# Nanobody variants against a halobacterial output domain

The target is the Halobacterial output domain-containing protein from Halobacteriales.

Target sequence: MRRRVTDGGNSVDPTDRTAVRDHLERFSGSGTVTETDDGTLRADFSGRTHVAVAPDGTLDTGMPLHSFAGTPERLVFDHDSGELRAELDGESVYVFRRP

Starting nanobody, numbered sequentially along the chain: QVQLVESGGGLVQAGGSLKVSCAASGRSLNSYLAAWFRQAPGKEREFVSGIIRRNFKMYADSVKGRFTISRDNTKNTVSLQMDSLKPEDTAVYYCAARENPLGEWDEPEVYDYWGQGTQVTVSS

Structure prediction before any mutation:
Amino acid sequence: MRRRVTDGGNSVDPTDRTAVRDHLERFSGSGTVTETDDGTLRADFSGRTHVAVAPDGTLDTGMPLHSFAGTPERLVFDHDSGELRAELDGESVYVFRRP
Amino acid sequence: QVQLVESGGGLVQAGGSLKVSCAASGRSLNSYLAAWFRQAPGKEREFVSGIIRRNFKMYADSVKGRFTISRDNTKNTVSLQMDSLKPEDTAVYYCAARENPLGEWDEPEVYDYWGQGTQVTVSS
Repeated sequence: MRRRVTDGGNSVDPTDRTAVRDHLERFSGSGTVTETDDGTLRADFSGRTHVAVAPDGTLDTGMPLHSFAGTPERLVFDHDSGELRAELDGESVYVFRRP
Repeated sequence: QVQLVESGGGLVQAGGSLKVSCAASGRSLNSYLAAWFRQAPGKEREFVSGIIRRNFKMYADSVKGRFTISRDNTKNTVSLQMDSLKPEDTAVYYCAARENPLGEWDEPEVYDYWGQGTQVTVSS
């Protein structure tokens, strides 16, 4: 049996629509993920923050005072800690923490 | 060791545009979180915008849609294009950098390197 790879997270190809939807639904709560006309998967948290992943893998997040956007190589969902990490070159460069 | 030097500040009419730039020497900024902060007289230094690797970007709500942060790796510079300027944008603009991107981008205490600032004045 192949060991699941990452301690503290589930590594996802941001362009893998099925995996992103499944993990984003688990991360934000069942039935909370919507899809826009351009195919972007979006989860809203408490109405003040959001996570969105475009078909090309671009991550867009919003917070009450700030917004973030970028195209990671991997997304790492840590469902136990409530963290979504964006990775480049095997390193986390951004962390979104679920409210 | 990284040294940061801002340039491009000046006086501009409300509704106008200005571009400030931050040149880095010593090491490439590509792997650093680079940010712009600003400080108006009598106020605390506040976060404006940040950028890391492959153009991961953050903006304060007060400037979103008006300011654009960018990076030129060949010149080792980070720039802030400021459009639709308002008198409230008047401040000294500081370039800052830190090596570890994981943390609060909007807290000045987490940044290791700072420029001396460039004055931006927006007249009504």

The structures and outcomes described here are computational predictions, plausible but not verified by experiment.

## CDR2 and the surface around target L88

Problem: In the nanobody's CDR2, R54 forms a salt bridge with target E73, N55 grazes A69 and G70, F56 lies against a patch including F68, P72, L88 and V93, and K57 hydrogen-bonds to A69 backbone to backbone. What does R54G/N55G/F56I/K57T do?

Solution: The variant is expected to be a much weaker binder, and the model cannot place it reliably. Removing a charge pair and an aromatic ring while adding flexible glycines may leave the loop poorly anchored.

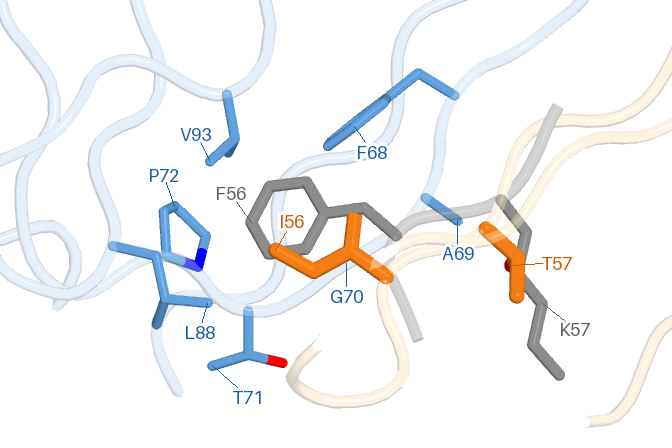
F56I and K57T near target F68, A69 and L88, with old side chains in gray, new ones in orange and target residues in blue. In every panel, a dashed line is a polar contact in that particular model; the text counts only contacts that most of the models share.

Problem: In CDR3, P101 rests on target V93. How does R54G/F56I/K57T/P101L fare, with N55 retained?

Solution: This is a predicted loss, again without a dependable pose. Keeping N55 and placing leucine at 101 evidently do not offset the other changes.

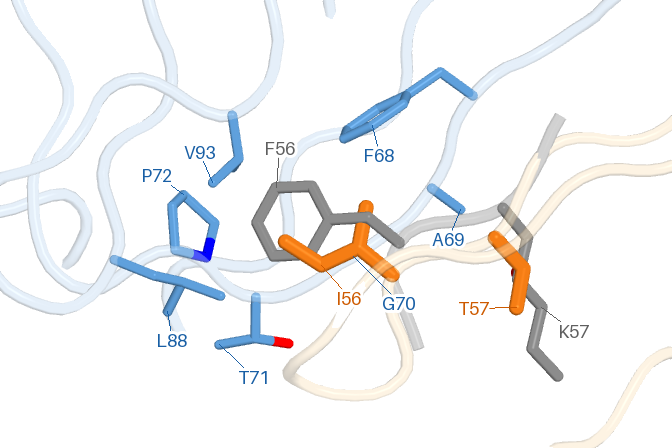
F56I and K57T beside target F68, A69 and V93.

Problem: Nanobody I52 contacts target V93, R53 pairs with E91 and hydrogen-bonds to the L88 backbone, R54 pairs with E73, and E104 brushes R97. What follows from I52T/R53K/R54E/E104Y?

Solution: Predicted binding falls sharply, and the pose is uncertain. Glutamate at 54 would face the acidic target E73, so repulsion is one plausible contributor.

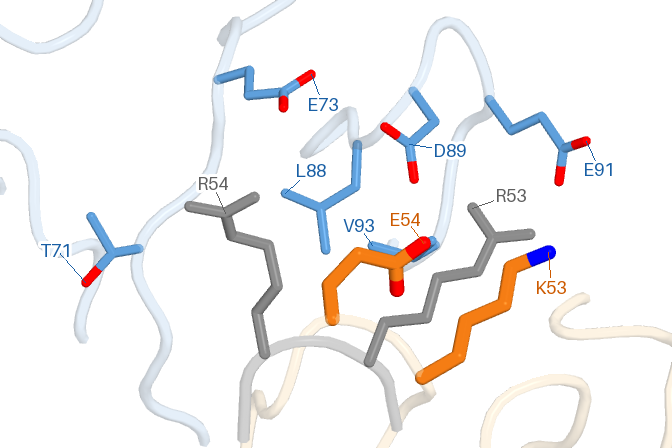
R53K and R54E laid onto the parent's pose, near target E73, D89 and E91.

Problem: I52A/F56Y/Y59F/L102P alters the contact with target V93, the ring on the F68 patch, a residue backbone-bonded to S67, and a CDR3 leucine lying along S92–V95. What is the effect?

Solution: The mutations are predicted to impair binding, and no convincing complex emerges. Alanine and proline offer less nonpolar reach than the residues they replace, which may matter here.

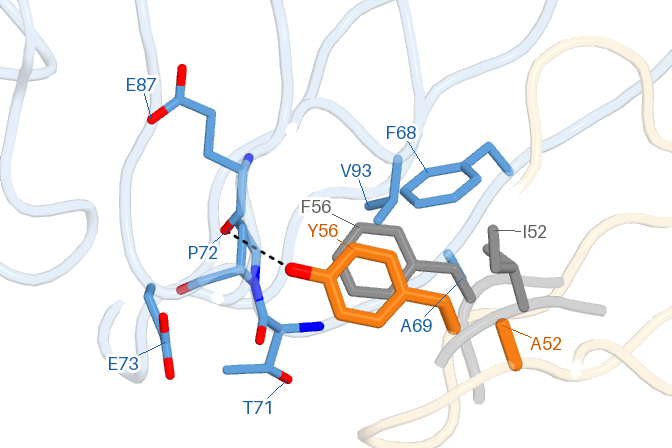
F56Y and I52A with target F68, P72 and V93.

Problem: What if the residues facing target E73, F68 and A69 change along with the leucine on S92–V95, in R54G/F56I/K57T/L102S?

Solution: A weaker binder is expected, with no trustworthy placement. R54G/F56I/K57T has accompanied a predicted loss each time, though its members cannot be judged separately.

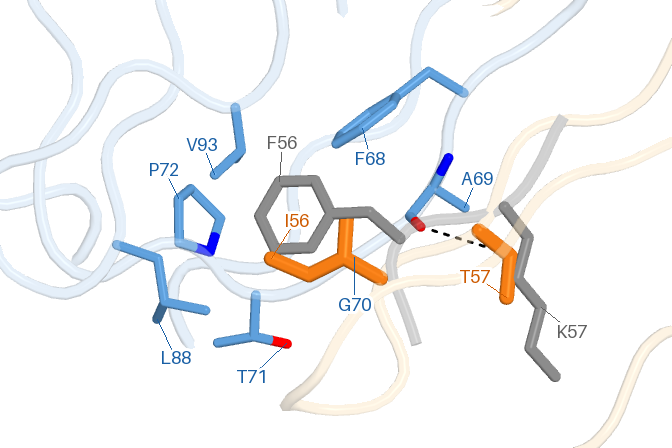
F56I and K57T against target F68, G70 and L88.

## CDR3 and the target's S92–V95 strand

Problem: Nanobody L102 covers target S92–V95, while neither G103 nor S28 in CDR1 makes lasting contact. How does S28T/L102Q/G103P compare?

Solution: It brings a predicted gain and becomes the parent sequence. P103 now sits on target S92, V93 and V95, Q102 only skims the strand, and T28 stays clear. R53 loses its salt bridge with target E91. Proline may stiffen the loop while taking over leucine's packing role, although no mutation is tested alone.

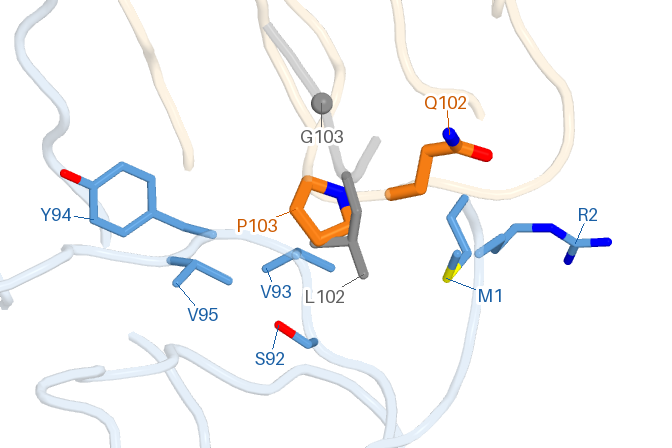
L102Q and G103P along target S92–V95.

## CDR2 beside target F68 and A69

Problem: Nanobody K57 holds target A69 through a backbone hydrogen bond. What does K57V do by itself?

Solution: It is predicted to improve binding greatly, and this variant is the new parent sequence. The backbone bond remains. Nanobody M58 gains contact with target Y94 and D61 with P64, while F47 and D106 leave H66. Valine favors an extended backbone, so it may steady the pairing with the target strand.

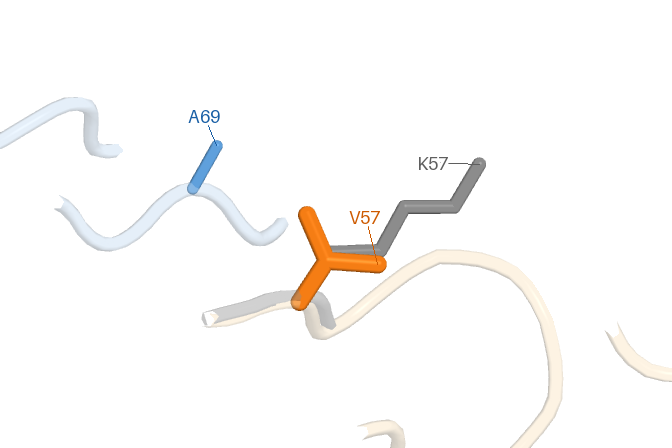
K57V next to target A69.

Problem: Nanobody F56 spans target F68, G70, T71, P72, L88 and V93. What happens with F56L?

Solution: Predicted binding is essentially unchanged, and the parent sequence stays. Leucine reaches only target F68 and L88. Elsewhere, R53 pairs with target E73, and F47 and D106 return to H66. A smaller nonpolar side chain apparently suffices, perhaps helped by these adjustments.

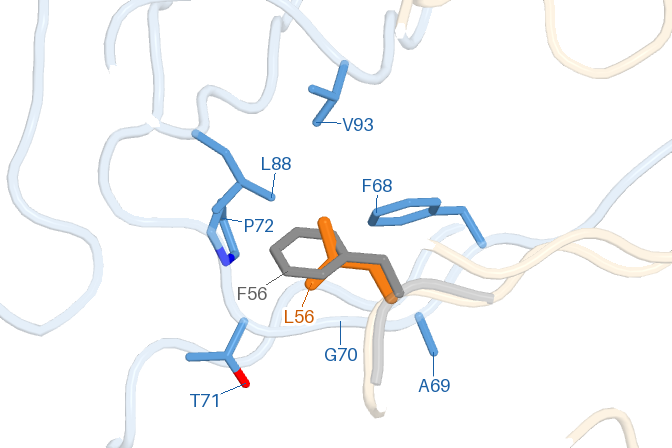
F56L amid target F68, P72 and L88.

## Where CDR2 and CDR3 meet the target's strands

Problem: Nanobody M58 touches target H66 and Y94, P103 lies along S92–V95, and W105 contacts F68 while hydrogen-bonding to the V93 backbone. How does M58T/P103E/W105V fare?

Solution: The predicted loss is large, and the model settles on no reliable pose. The variant shrinks two packing side chains and puts a charge against a largely nonpolar stretch, any of which could be costly.

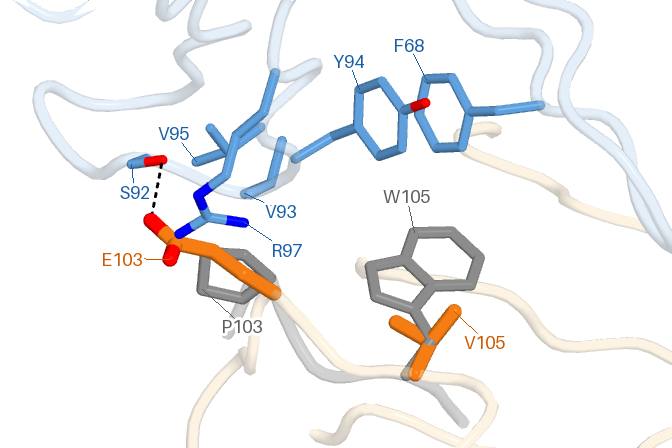
P103E and W105V near target F68 and S92–V95.

Problem: What does F56R do to the nanobody's contact with the patch around target F68 and L88?

Solution: This mutation alone is predicted to impair binding severely, leaving the placement uncertain. Since leucine is tolerated, the likely trouble is fitting a long, charged side chain into a hydrophobic site.

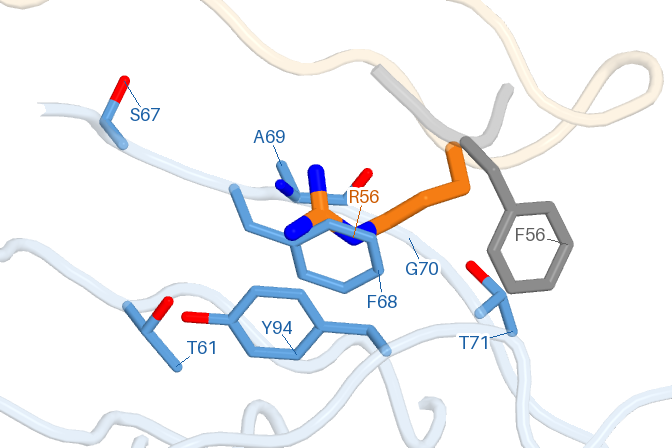
F56R laid onto the parent's pose, near target S67, F68 and Y94.

Problem: Nanobody S31 has no regular partner, I52 touches target V93, N55 brushes A69 and G70, and F56 covers the F68 patch. What comes of S31A/I52N/N55R/F56Y?

Solution: A much weaker binder is expected, with no clear binding arrangement. The added polar groups at 52 and 56 may suit their nonpolar surroundings poorly.

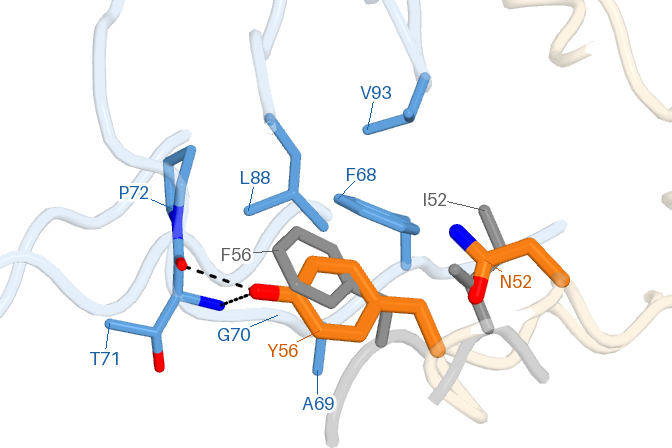
F56Y and I52N beside target F68, L88 and V93.

Problem: N55G/F56I/V57I changes the light touch on target A69 and G70, the ring on the F68 patch, and the residue backbone-bonded to A69. How does it compare?

Solution: The result is a large predicted loss. The backbone bond survives, and the nanobody even gains contacts with target L88, E73 and T71. I56 misses target P72 and V93, but so does the tolerated leucine, so contacts do not explain the drop. Isoleucine's branching near the backbone or glycine's flexibility might.

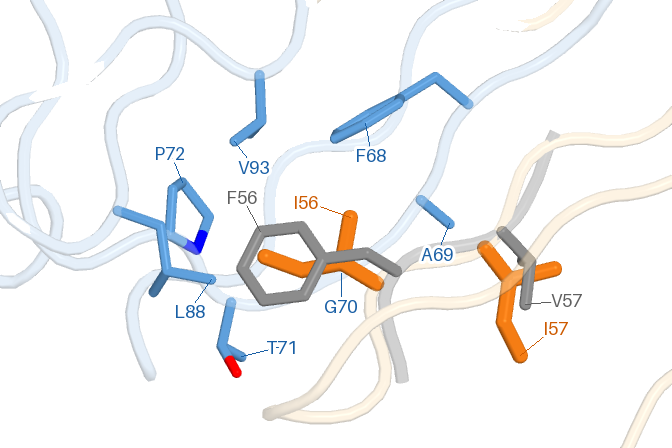
F56I and V57I with target F68, A69 and L88.

Problem: In the parent sequence, R53 pairs with target D89, F56 covers the F68 patch, P101 grazes S92 and V93, and P103 follows S92–V95. What about R53K/F56W/P101L/P103V?

Solution: These mutations are predicted to impair binding heavily, and the pose is unresolved. Tryptophan may be too bulky at 56, or CDR3 may lose its shape without its prolines.

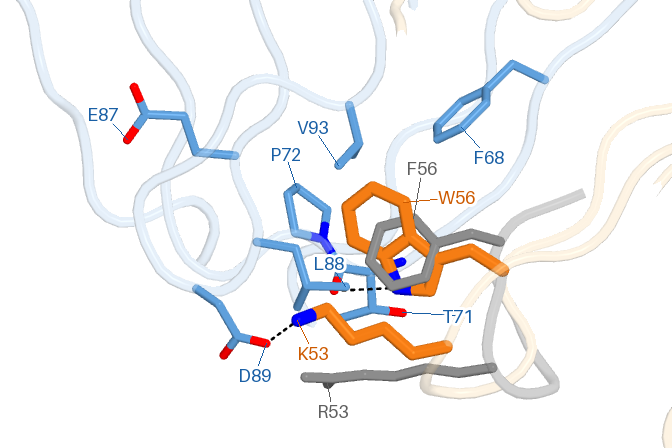
F56W and R53K near target F68, L88 and D89.

Problem: Nanobody N55 skims target A69 and G70, M58 meets H66 and Y94, and W105 engages F68 and the V93 backbone. What does N55L/M58L/W105Y do?

Solution: Expected binding is far weaker, without a credible pose. Although the substitutions at 58 and 105 look conservative, leucine may lack methionine's reach, and tyrosine cannot reproduce the geometry of tryptophan's ring NH.

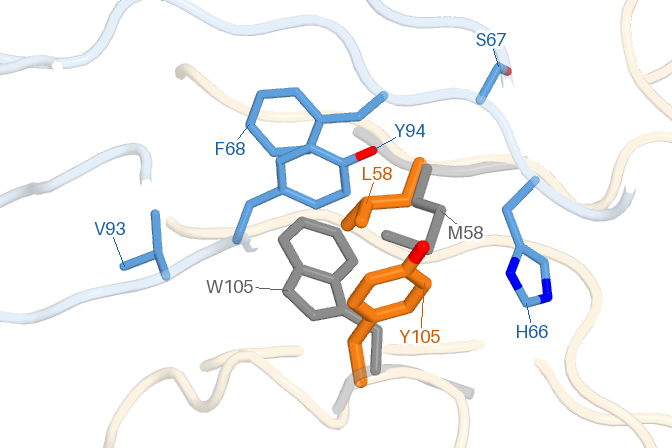
M58L and W105Y facing target H66, F68 and Y94.

Problem: I52L/N55S/P103M replaces residues that touch target V93, A69 and G70, and S92–V95, respectively. What is the outcome?

Solution: The variant is expected to be a weaker binder. L52 and M103 keep their predecessors' partners, S55 also brushes target T71, and P101 settles onto V93. The contacts offer no clear explanation, though proline's rigidity at 103 may be missed.

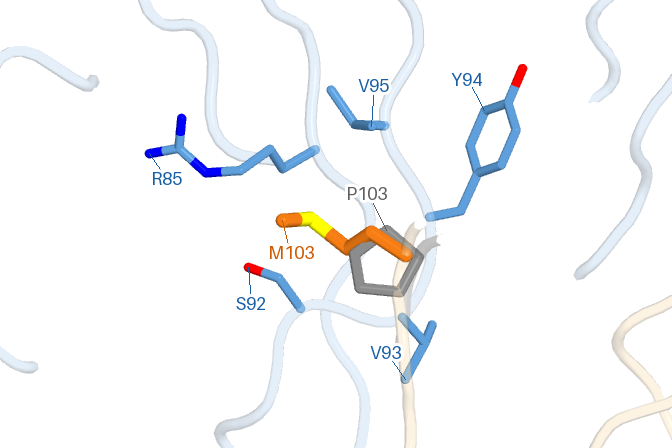
P103M along target S92–V95.

Problem: Nanobody F56 covers the target's F68 patch, Q102 grazes S92 and V93, P103 lies on that strand, and E107 has no steady partner. How does F56I/Q102S/P103V/E107F fare?

Solution: A steep loss is predicted. I56 retains target F68, G70 and L88, V103 stays on the strand, and F107 finds no partner. Despite new contacts elsewhere, M58 leaves target H66 and Y94, and W105 leaves F68, suggesting that the central packing has loosened.

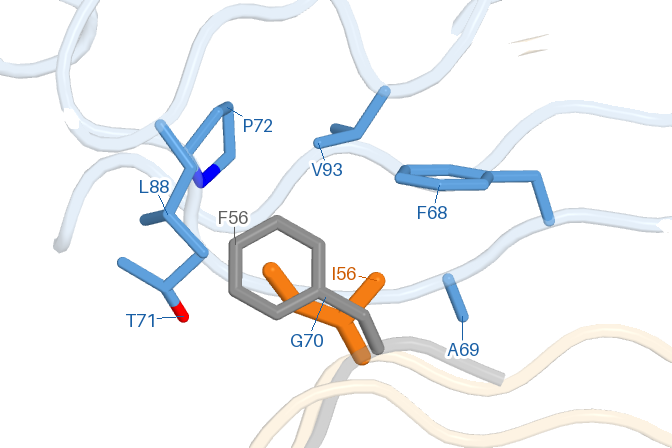
F56I beside target F68, G70 and L88.

Problem: Nanobody N55 and Q102 touch the target lightly, F56 rests on its F68 patch, and N100 makes no lasting contact. What follows from N55G/F56I/N100K/Q102S?

Solution: Binding is predicted to suffer badly. G55, K100 and S102 all lack steady partners, and I56 covers less of the patch. F47 and D106 regain target H66, but D61 loses P64 and P103 loses V95. F56I keeps recurring in predicted losses, which makes it suspect, though it never appears alone.

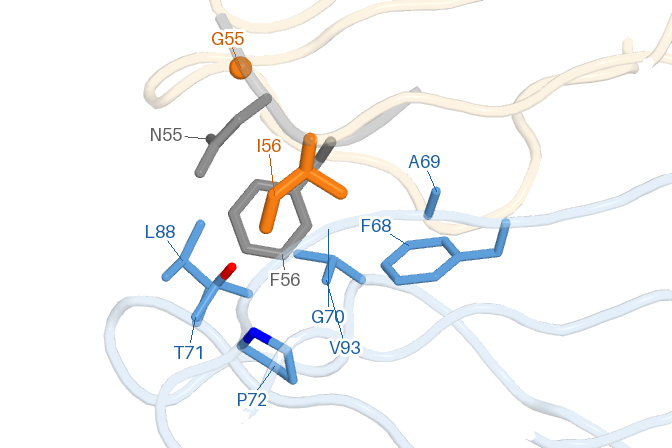
F56I and N55G near target F68, A69 and G70.

Problem: Nanobody R53 pairs with target D89, Y59 is backbone-bonded to S67, P103 lines S92–V95, and W105 meets F68 and V93. What does R53Y/Y59M/P103M/W105Y do?

Solution: It is expected to be a far weaker binder, and its placement is unreliable. Giving up the salt bridge and both of these CDR3 packing residues may remove too much support at once.

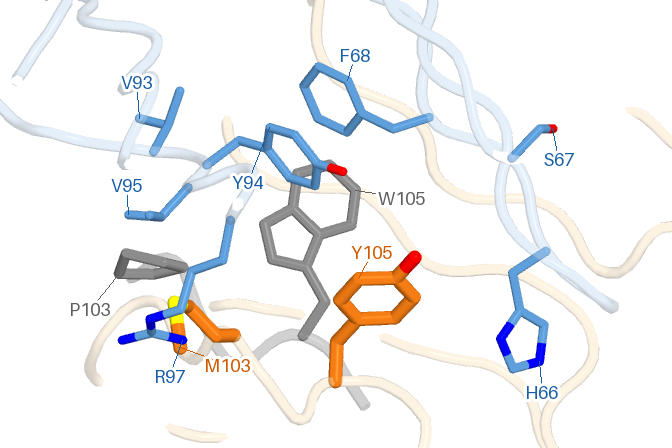
P103M and W105Y near target F68, V93 and V95.

Problem: Nanobody F56 sits on the target's F68 patch, P101 grazes S92 and V93, and neither N100 nor D106 holds a steady contact. How does F56L/N100K/P101L/D106E compare?

Solution: The combination is predicted to improve binding and is carried forward. L56 contacts target F68 and G70, L101 presses on V93, E106 just reaches L65 and H66, and K100 stays free. D61 loses target P64, and P103 loses S92. Because F56L alone is about neutral, the CDR3 mutations probably contribute, perhaps through firmer packing on V93. However, P101L and N100K also occur in predicted losses, so context appears to matter.

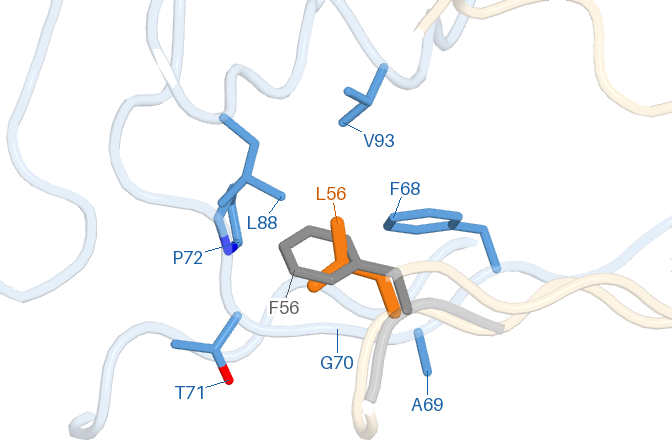
F56L with target F68, G70 and L88.

## The whole interface

The best design carries S28T/F56L/K57V/N100K/P101L/L102Q/G103P/D106E. It has a confidently modelled interface and is expected to be a much stronger binder than the starting nanobody.

Final sequence: QVQLVESGGGLVQAGGSLKVSCAASGRTLNSYLAAWFRQAPGKEREFVSGIIRRNLVMYADSVKGRFTISRDNTKNTVSLQMDSLKPEDTAVYYCAAREKLQPEWEEPEVYDYWGQGTQVTVSS

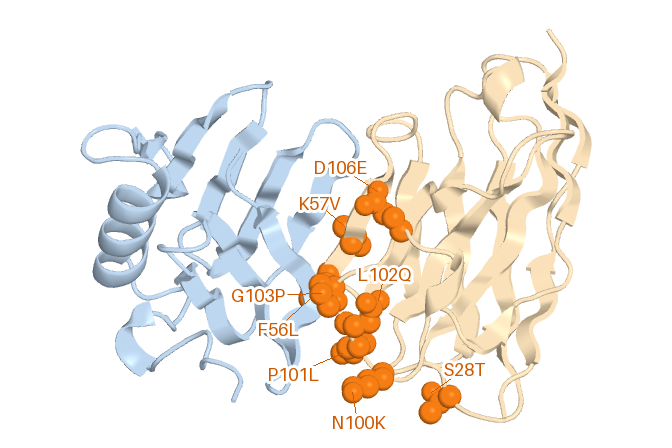
The final complex, with the target in pale blue, the nanobody in pale orange and the side chains that differ from the start as orange spheres.

The predictions favor a binder that pairs its backbone with the target's L65–A69 stretch, here through V57, Y59 and D61. Valine in place of lysine at 57 gives the clearest predicted gain from a single mutation. Next to it, position 56 suits phenylalanine or leucine against target F68.

They also favor nonpolar side chains over target V93–V95, supplied by nanobody I52, M58, L101 and P103. W105 bridges the two regions by packing on target F68 and hydrogen-bonding to the V93 backbone. At the edge, R53 offers a positive charge to target E73 and D89.

The clearest thing to avoid is arginine at 56. Isoleucine, tyrosine or tryptophan there, glycine or glutamate at 54, and replacements of I52, R53, M58, P103 or W105 all accompany predicted losses, but only in combination, so the case against each is less certain.